The surface this nanobody covers on its target, a bacterial type 1 glutamine amidotransferase, is made mostly of loops, with a strand and a little helix alongside. It offers aromatic rings, a proline, glycine-rich backbone and side chains of both charges. None of the binders here has been made or assayed, so every structure and outcome is a prediction.

The target reads: MMPRIGISQRVERVHSYGETRDCLDQNWIKSFAEVGVLAVPIPNNPDLFTQFSSTLGLSGFVLTGGNNLMQYGGEALMRDELELQLLKYSAERDLPVLGICRGMQFMHVEDGGELVPLDGHVGTRHAVFFNGKSVEVNSYHRWGIKSETKGYLAVGVSDDGTIEAIRHRDRRWAGVMWHPERELSLSSHDRTLFKDLFT

The starting nanobody reads: QVQLVESGGGLVQAGGSLRLSCAASGFTFSNYIMWWYRQAPGKEREWVAAINPGGGKTWYADSVKGRFTISRDNAKNTVYLQMNSLKPEDTAVYYCNVAKEGPGGGEEDYWGQGTQVTVSA

Modelled complex:
């Protein structure tokens, strides 16, 4: 039986229609299916988070990229609130969480960390020393992390000292600044990461 | 349509000062982080300074900390860069930038045309 995990969605405004949409790259569902996991999109409604997650029996969560955090010029307040509920729910139930790009930033900032602007990290590929190995990853972020927080250890670092991957000291929580869903196929290091957390 | 128009560049002697301005239109200026970037001849464009929507939080590249000050006037839809103690290595075209979320949930960059700053020895 395939585990079911919840996956957060970015918010897109369609001004011509006056609509606010929850959006998810279709590659997410495909990427998790490759490792035997069903990813279930979570609506950006904080009030319904617990009911949605418990009713569907979600056994872990992914915080996706997109949207800047509210503290860093973002506009997706309901998404930030949803993801805060998600972290609390997961902490109470000892559930695994994976943060991707913005998701890693959210985890870092919620633990009291700050983000700093970067050069050379948008629209490129670069090496990250990740869990003792050099791996090549994509990069699409203007904001980065230069120091650890109390709860998270740096487990991936790029050549300029930017922290590109973190792991929680006590929880099954991890974050990476690259986008596994944007590769043509799931890389071996991302496959291992997904399996280790959610299977 | 987003428009960003920089002004205030020019030629100045080392140790001098300049104040750049960027007039913004076509978006709700007070909701966005505003950025200054620069590009020296033969180099990649690099960030210089940023300011949050409310104006109370600022960020600076290490090369300009203590010398440059970013500010904004939300009533005038204008962001400023006060450049003091200028050095020849500050010679560059200076660009104003805003990153807005696009339809795909990623950022779209909007750039001004730039203003030339030349610092003579």
């Amino acid at each position: 039986m395939m585990p079911r995990i919840g996956i957060s969605q970015r918010v897109e405004r369609v001004h011509s229609y006056g609509e606010t949409r929850d959006c998810l790259d279709q590659n997410w569902i495909k990427s998790f299916a490759e490792v035997g996991v069903l990813a279930v999109p979570i609506p950006n409604n904080p009030d319904l988070f617990t009911q949605f997650s418990s009713t569907l029996g979600l056994s872990g969560f992914v915080l996706t990229g997109g949207n800047n955090l509210m503290q860093y010029g973002g506009e997706a307040l309901m998404r930030d609130e949803l993801e805060l509920q998600l972290l609390k729910y997961s902490a109470e139930r000892d559930l695994p969480v994976l943060g991707i790009c913005r998701g890693m930033q959210f985890m870092h900032v919620e633990d009291g960390g700050e983000l700093v602007p970067l050069d050379g990290h948008v629209g490129t590929r670069h090496a990250v020393f990740f869990n003792g190995k050099s791996v090549e990853v994509n990069s699409y972020h203007r904001w980065g992390i230069k120091s650890e927080t109390k709860g998270y250890l740096a487990v991936g670092v790029s050549d300029d000292g930017t922290i590109e991957a973190i792991r929680h000291r006590d929880r099954r929580w991890a974050g990476v600044m690259w986008h596994p869903e944007r590769e043509l196929s799931l890389s071996s290091h991302d496959r291992t990461l997904f399996k280790d957390l959610f299977t | 349509q987003v428009q960003l128009v920089e002004s205030g560049g020019g030629l100045v002697q080392a140790g001098g000062s300049l104040r750049l301005s960027c007039a913004a239109s076509g978006f709700t200026f007070s909701n966005y982080i505003m950025w200054w970037y620069r590009q020296a001849p033969g180099k990649e464009r690099e960030w210089v300074a940023a300011i949050n929507p409310g104006g109370g939080k600022t960020w600076y590249a290490d090369s300009v900390k203590g010398r440059f000050t970013i500010s904004r006037d939300n009533a005038k839809n204008t962001v400023y860069l006060q450049m003091n103690s200028l050095k020849p290595e500050d010679t560059a075209v200076y660009y104003c930038n805003v990153a807005k979320e696009g339809p795909g949930g990623g950022e779209e960059d909007y750039w001004g045309q730039g203003t030339q700053v030349t610092v003579s020895a």

Residues are numbered sequentially along each chain, not by an antibody scheme. Each round makes substitutions in the parent, the best design so far, and is judged against it.

Where would you sort p.Trp35Asp + p.Asn97Asp: stronger binder, weaker binder, or no change? A far weaker binder, by prediction. In the parent, Trp35 of CDR1 rests against the target's Pro117, Arg142 and Trp143, while Asn97 of CDR3 hydrogen-bonds to that arginine. Aspartates might seem good partners for it, but the variant cannot be placed reliably on the target. Charge probably cannot replace a broad ring, although either substitution could be responsible.

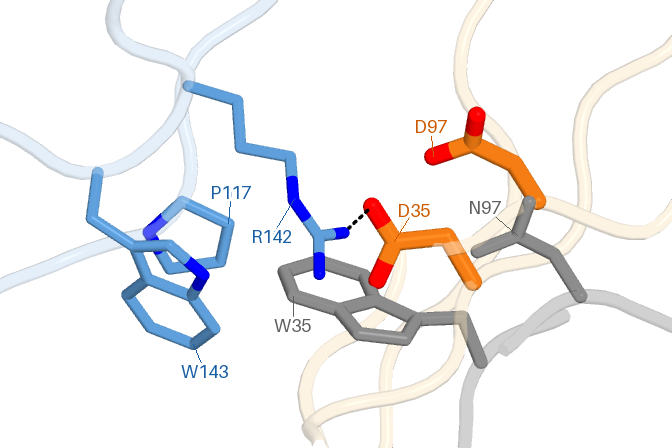
The site of p.Trp35Asp + p.Asn97Asp, with old side chains in gray, new ones in orange, and the target's Pro117, Arg142 and Trp143 in blue. These views use one predicted model apiece and draw its polar contacts as dashes; the text goes by what most predictions agree on, which may be fewer bonds.

Is binding increased, decreased, or unchanged by p.Pro103Glu in CDR3? Increased, the prediction says, and this design becomes the parent. The proline only grazes the target's Glu12, and the glutamate finds no lasting partner, so the contacts do not explain the gain.

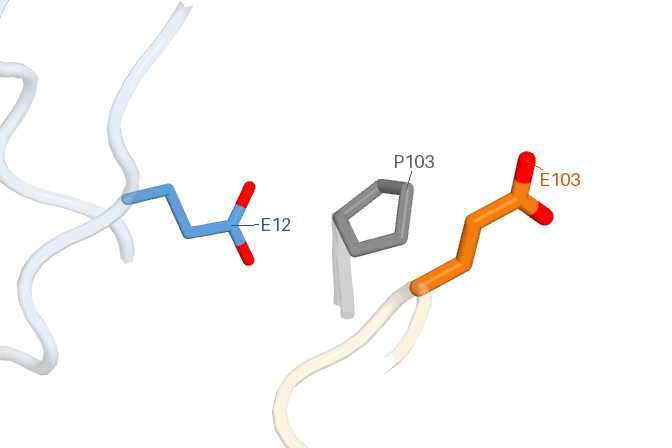
The substitution p.Pro103Glu, shown with the target's Glu12.

What would you expect p.Asn31Thr + p.Trp59Leu to do to binding, if anything? The pair is predicted to weaken it greatly. Asn31 in CDR1 merely brushes the target's Gly73 and Glu75, whereas Trp59 in CDR2 lies against its Tyr72, Pro117 and Trp143. With both replaced, no dependable binding arrangement emerges. The tryptophan is the likelier loss, but this round cannot separate the two.

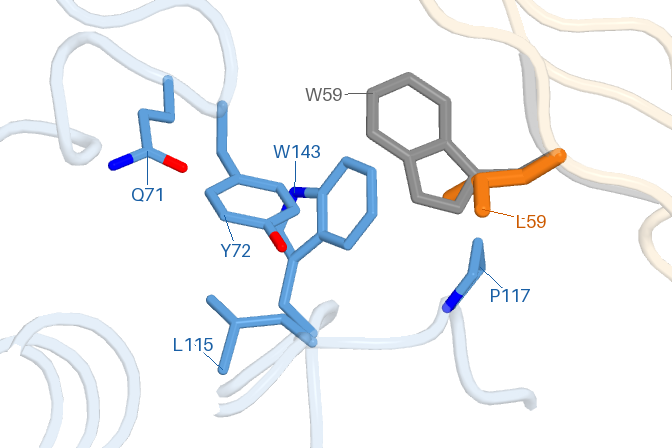
The p.Trp59Leu site, with the variant overlaid on the earlier design's pose, near target residues Tyr72, Pro117 and Trp143.

Does p.Trp59Leu + p.Gly104Asp belong with the stronger binders, the weaker ones, or the unchanged? With the far weaker ones, as modelled. The parent's Gly104, in CDR3, skims the target's Arg10 and Glu12, and the variant again has no convincing placement. The shared substitution suggests that leucine cannot cover what the binder's Trp59 covers, though replacing a flexible glycine may carry its own cost.

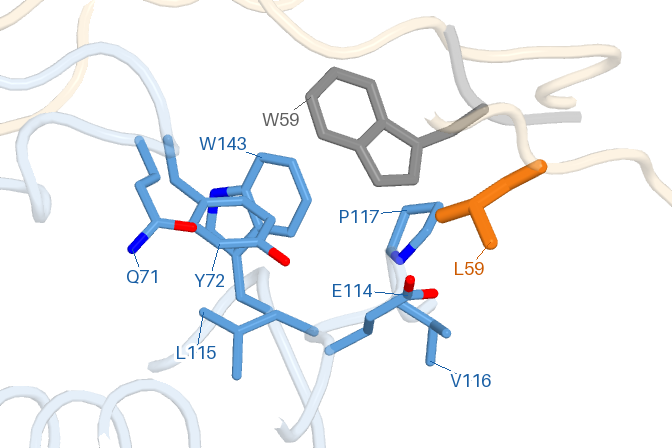
The p.Trp59Leu site among target residues including Tyr72, Glu114, Pro117 and Trp143.

How would you classify binding after p.Lys57Arg in CDR2: increased, decreased, or unchanged? Essentially unchanged in the prediction, so the lysine stays. It has no persistent contact in this parent, while arginine lies against the target's Tyr72, hydrogen-bonds to it and forms a salt bridge with the target's Glu114. Perhaps these contacts only repay the cost of ordering a long side chain and stripping away its water.

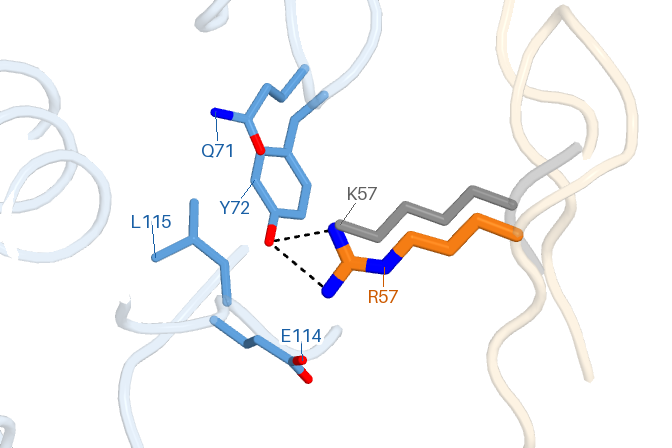
The substitution p.Lys57Arg beside the target's Gln71, Tyr72, Glu114 and Leu115.

What, if anything, should p.Ala99Pro in CDR3 do to the strength of binding? It is predicted to weaken it, and the parent stands. Alanine and proline alike make only glancing contact with the target's Arg142. However, the nanobody shifts, and its Glu107 loses a hydrogen bond to the target's Asn68. Proline restricts the backbone, which may unsettle this version of the loop.

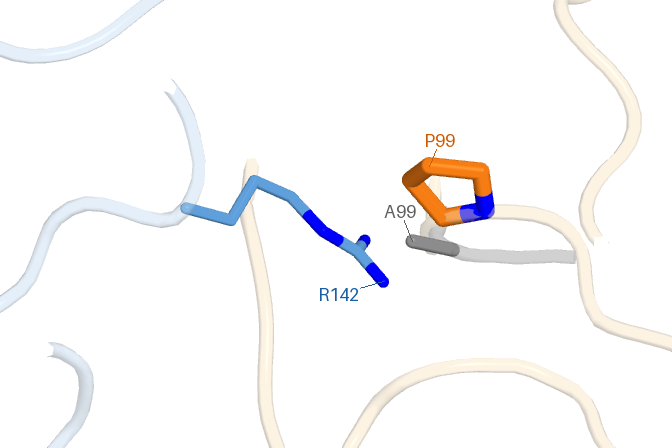
The substitution p.Ala99Pro beside the target's Arg142.

Stronger, weaker, or no change: which bin takes p.Ile33Leu + p.Glu107Trp? Weaker, by a large computed margin. The parent's Ile33, in CDR1, fits against the target's Tyr72, Gly73 and Trp143, and Glu107 in CDR3 hydrogen-bonds to the target's Asn68. The variant yields no trustworthy complex. Leucine branches differently, and tryptophan puts bulk in place of an acid, so either or both could spoil the fit.

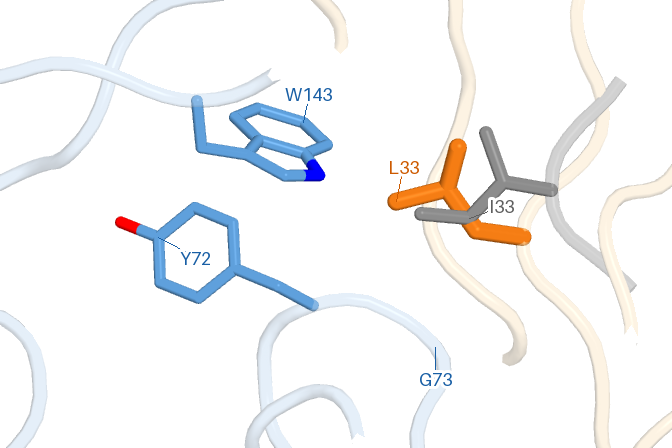
The p.Ile33Leu site with the target's Tyr72, Gly73 and Trp143.

Would you call binding increased, decreased, or unchanged with p.Gly106Glu in CDR3? Predicted binding is increased, and the substitution joins Glu103 in the new parent. Glycine scarcely reaches the target's Arg10, but glutamate forms salt bridges with both Arg10 and Arg182, plausibly supplying the charge this basic patch favors. The binder's Glu103 also gains a backbone-to-backbone hydrogen bond with the target's Arg13.

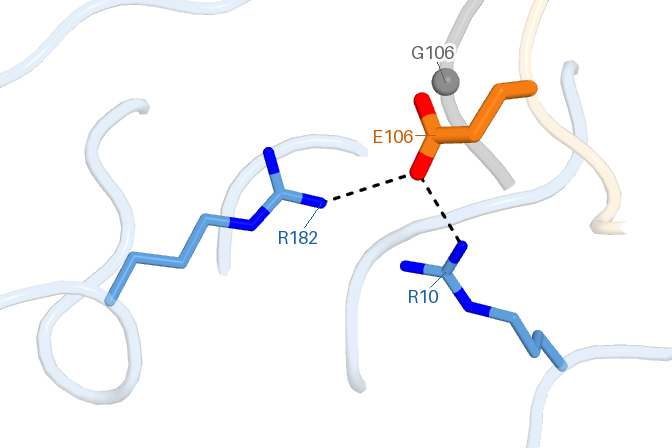
The substitution p.Gly106Glu with the target's Arg10 and Arg182.

What would you expect from p.Glu106Asp at the same position? Probably nothing: modelled binding is about the same, and glutamate is kept. Aspartate, shorter by a methylene group, holds the salt bridge to the target's Arg10 but loses the one to Arg182. An acid within reach of Arg10 may therefore provide most of the benefit.

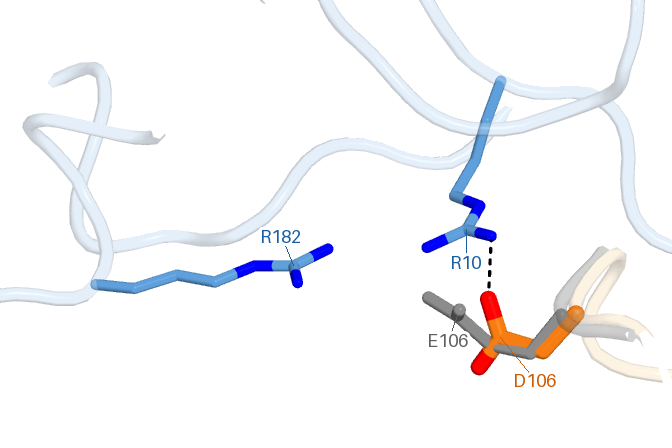
The substitution p.Glu106Asp with the target's Arg10 and Arg182.

On the parent that now carries Glu106, does p.Ala99Pro sort as stronger, weaker, or no change? No real change is predicted, so it is not adopted. Proline sits against the target's Arg142, which alanine only brushes, and the nanobody shifts. Its Pro53 meets the target's Gly73, and its Glu103 trades contacts with target Arg13 and His15 for backbone hydrogen bonds to target Gly66 and Asn68. Its Glu101 loses a hydrogen bond to the Asn68 backbone. Gains and losses appear to cancel.

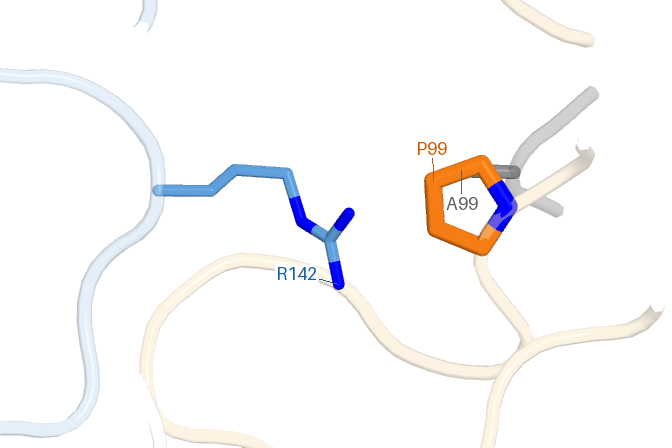
The substitution p.Ala99Pro, shown with the target's Arg142.

Does p.Trp59Thr leave binding increased, decreased, or unchanged? Sharply decreased, by prediction, and the parent keeps its tryptophan. Threonine is small and polar, and probably cannot span the target's Tyr72, Pro117 and Trp143 as the indole ring does; the variant finds no reliable seat on the target. This time the substitution comes alone, so the loss can be traced to position 59.

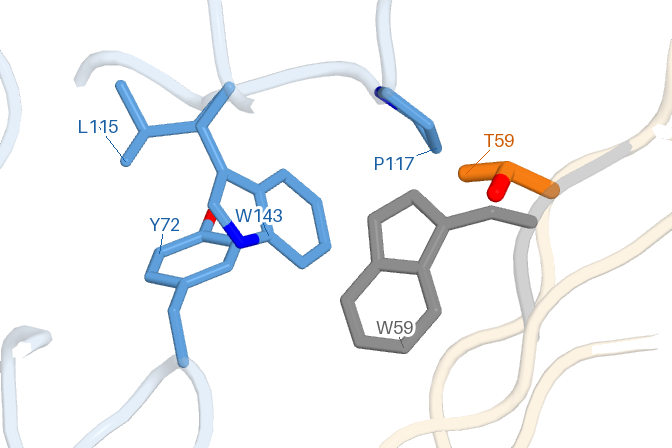
The substitution p.Trp59Thr with the target's Tyr72, Leu115, Pro117 and Trp143.

What do you suppose p.Pro53Arg + p.Ala99Pro does to binding, if anything? The pair is predicted to strengthen it, and both substitutions pass into the parent. Pro53 in CDR2 has no steady partner, whereas arginine lies along the target's Gly73 and hydrogen-bonds to the backbone of its Met70 and Gly74. Backbone carbonyls are natural acceptors for arginine's donor groups. The binder's Pro99 again makes fuller contact with target Arg142 than alanine does. Since p.Ala99Pro alone is neutral on the same parent, the arginine seems to make the difference, though it may need the proline's help.

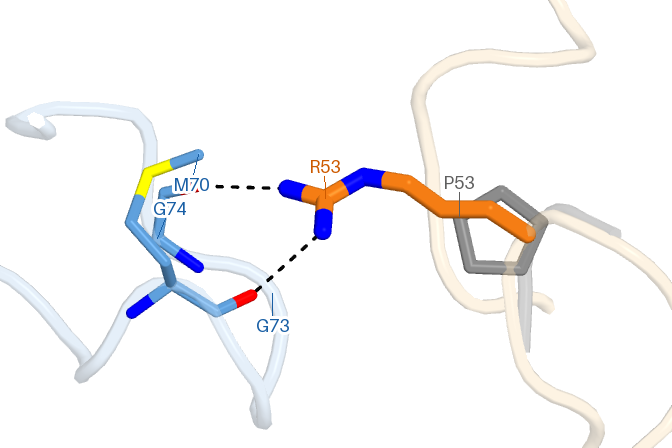
The p.Pro53Arg site with the target's Met70, Gly73 and Gly74.

Into which bin would you put p.Tyr32Val + p.Arg53Leu: stronger binder, weaker binder, or no change? A much weaker binder, as computed. Tyr32 in CDR1 hydrogen-bonds to the target's Glu75, while valine holds on to nothing. Leucine lacks arginine's donors for the target backbone and only skims Gly73. The nanobody moves, and its Glu103 leaves the target's His15 for the target's Gly66 and Gln105, while its Glu101 and Glu107 lose hydrogen bonds to target Asn68. Both substitutions remove polar contacts, so neither can be singled out.

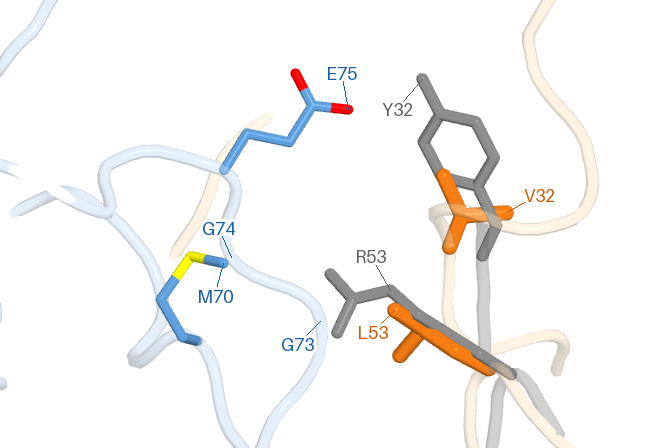
The site of p.Tyr32Val + p.Arg53Leu with the target's Met70, Gly73, Gly74 and Glu75.

With p.Pro99Glu + p.Glu103Trp, both in CDR3, is binding increased, decreased, or unchanged? Modelled binding is decreased, and the parent stays. Where proline simply rests on the target's Arg142, glutamate adds a salt bridge to it and a hydrogen bond to target Asn68. Tryptophan extends the contact at position 103 from the target's His15 to Val14 as well, and the binder's Tyr37 and Asn97 gain hydrogen bonds to Arg142. Yet the binder's Glu106 loses its salt bridges to target Arg10 and Arg182, and its Glu101 lets go of the Asn68 backbone. Those losses may outweigh the local gains.

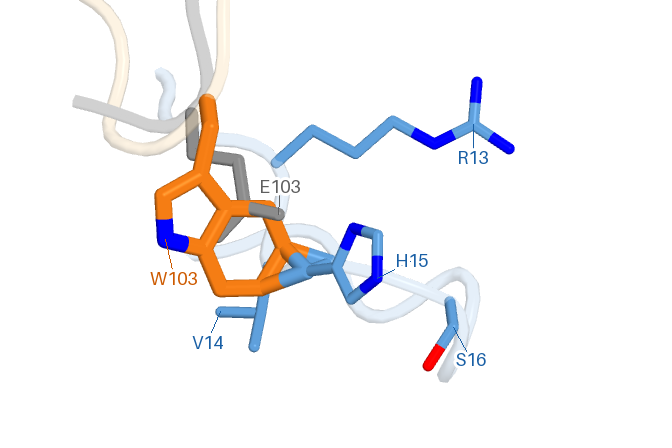
The p.Glu103Trp site with the target's Arg13, Val14, His15 and Ser16.

What would you expect p.Arg53Thr to do to the strength of binding? Weaken it greatly, according to the prediction, so the arginine remains. Threonine can hydrogen-bond, but it is probably too short to reach the backbone of the target's Met70 and Gly74, and it makes no lasting contact. The nanobody shifts, its Glu101 and Glu107 lose hydrogen bonds to target Asn68, and its Glu103 leaves target His15. The same losses accompany leucine at position 53, which suggests that the arginine helps position the whole binder.

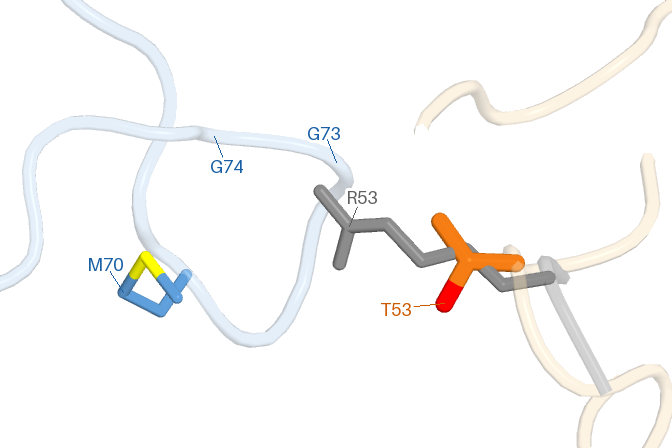
The substitution p.Arg53Thr with the target's Met70, Gly73 and Gly74.

The best design overall carries p.Pro53Arg + p.Ala99Pro + p.Pro103Glu + p.Gly106Glu. It is predicted to bind far better than the starting nanobody, with moderate confidence in the modelled interface.

Its sequence reads: QVQLVESGGGLVQAGGSLRLSCAASGFTFSNYIMWWYRQAPGKEREWVAAINRGGGKTWYADSVKGRFTISRDNAKNTVYLQMNSLKPEDTAVYYCNVPKEGEGGEEEDYWGQGTQVTVSA

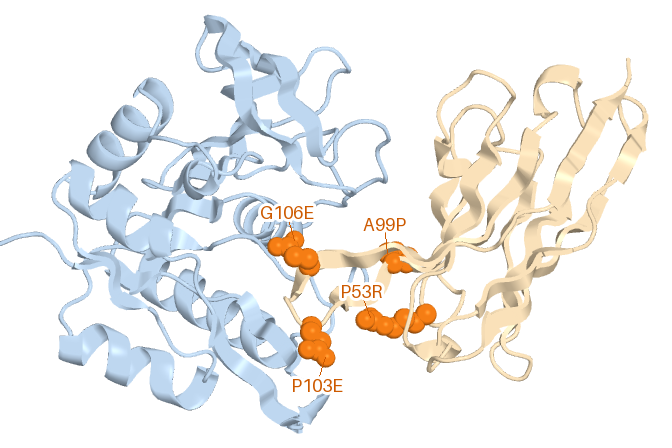
The whole final complex, with the target in pale blue, the binder in pale orange, and the side chains that differ from the start as orange spheres.

What, then, does this target want from a binder? The predictions favor a nonpolar core, in which the binder's Ile33, Trp35, Trp47 and Trp59 together cover the target's Tyr72, Pro117 and Trp143. The case for a large ring is clearest at position 59, since positions 33 and 35 are changed only alongside others and 47 is never varied. Beside that core, they favor a long hydrogen-bond donor, arginine, at binder position 53, facing the target backbone at Met70 and Gly74, with the binder's Tyr32 reaching target Glu75.

In CDR3, the predictions favor acids. Either glutamate or aspartate at 106 pairs with the target's Arg10, while the binder's Glu101, Glu107 and Asp109 share the target's Asn67, Asn68 and Arg142. Glutamate is preferred to proline at 103 for reasons the contacts leave unclear, and the effect of proline at 99 depends on the rest of the design. What the predictions discourage is shrinking the core rings, shortening the side chain at 53, and adding local contacts at the expense of the salt bridges made by position 106.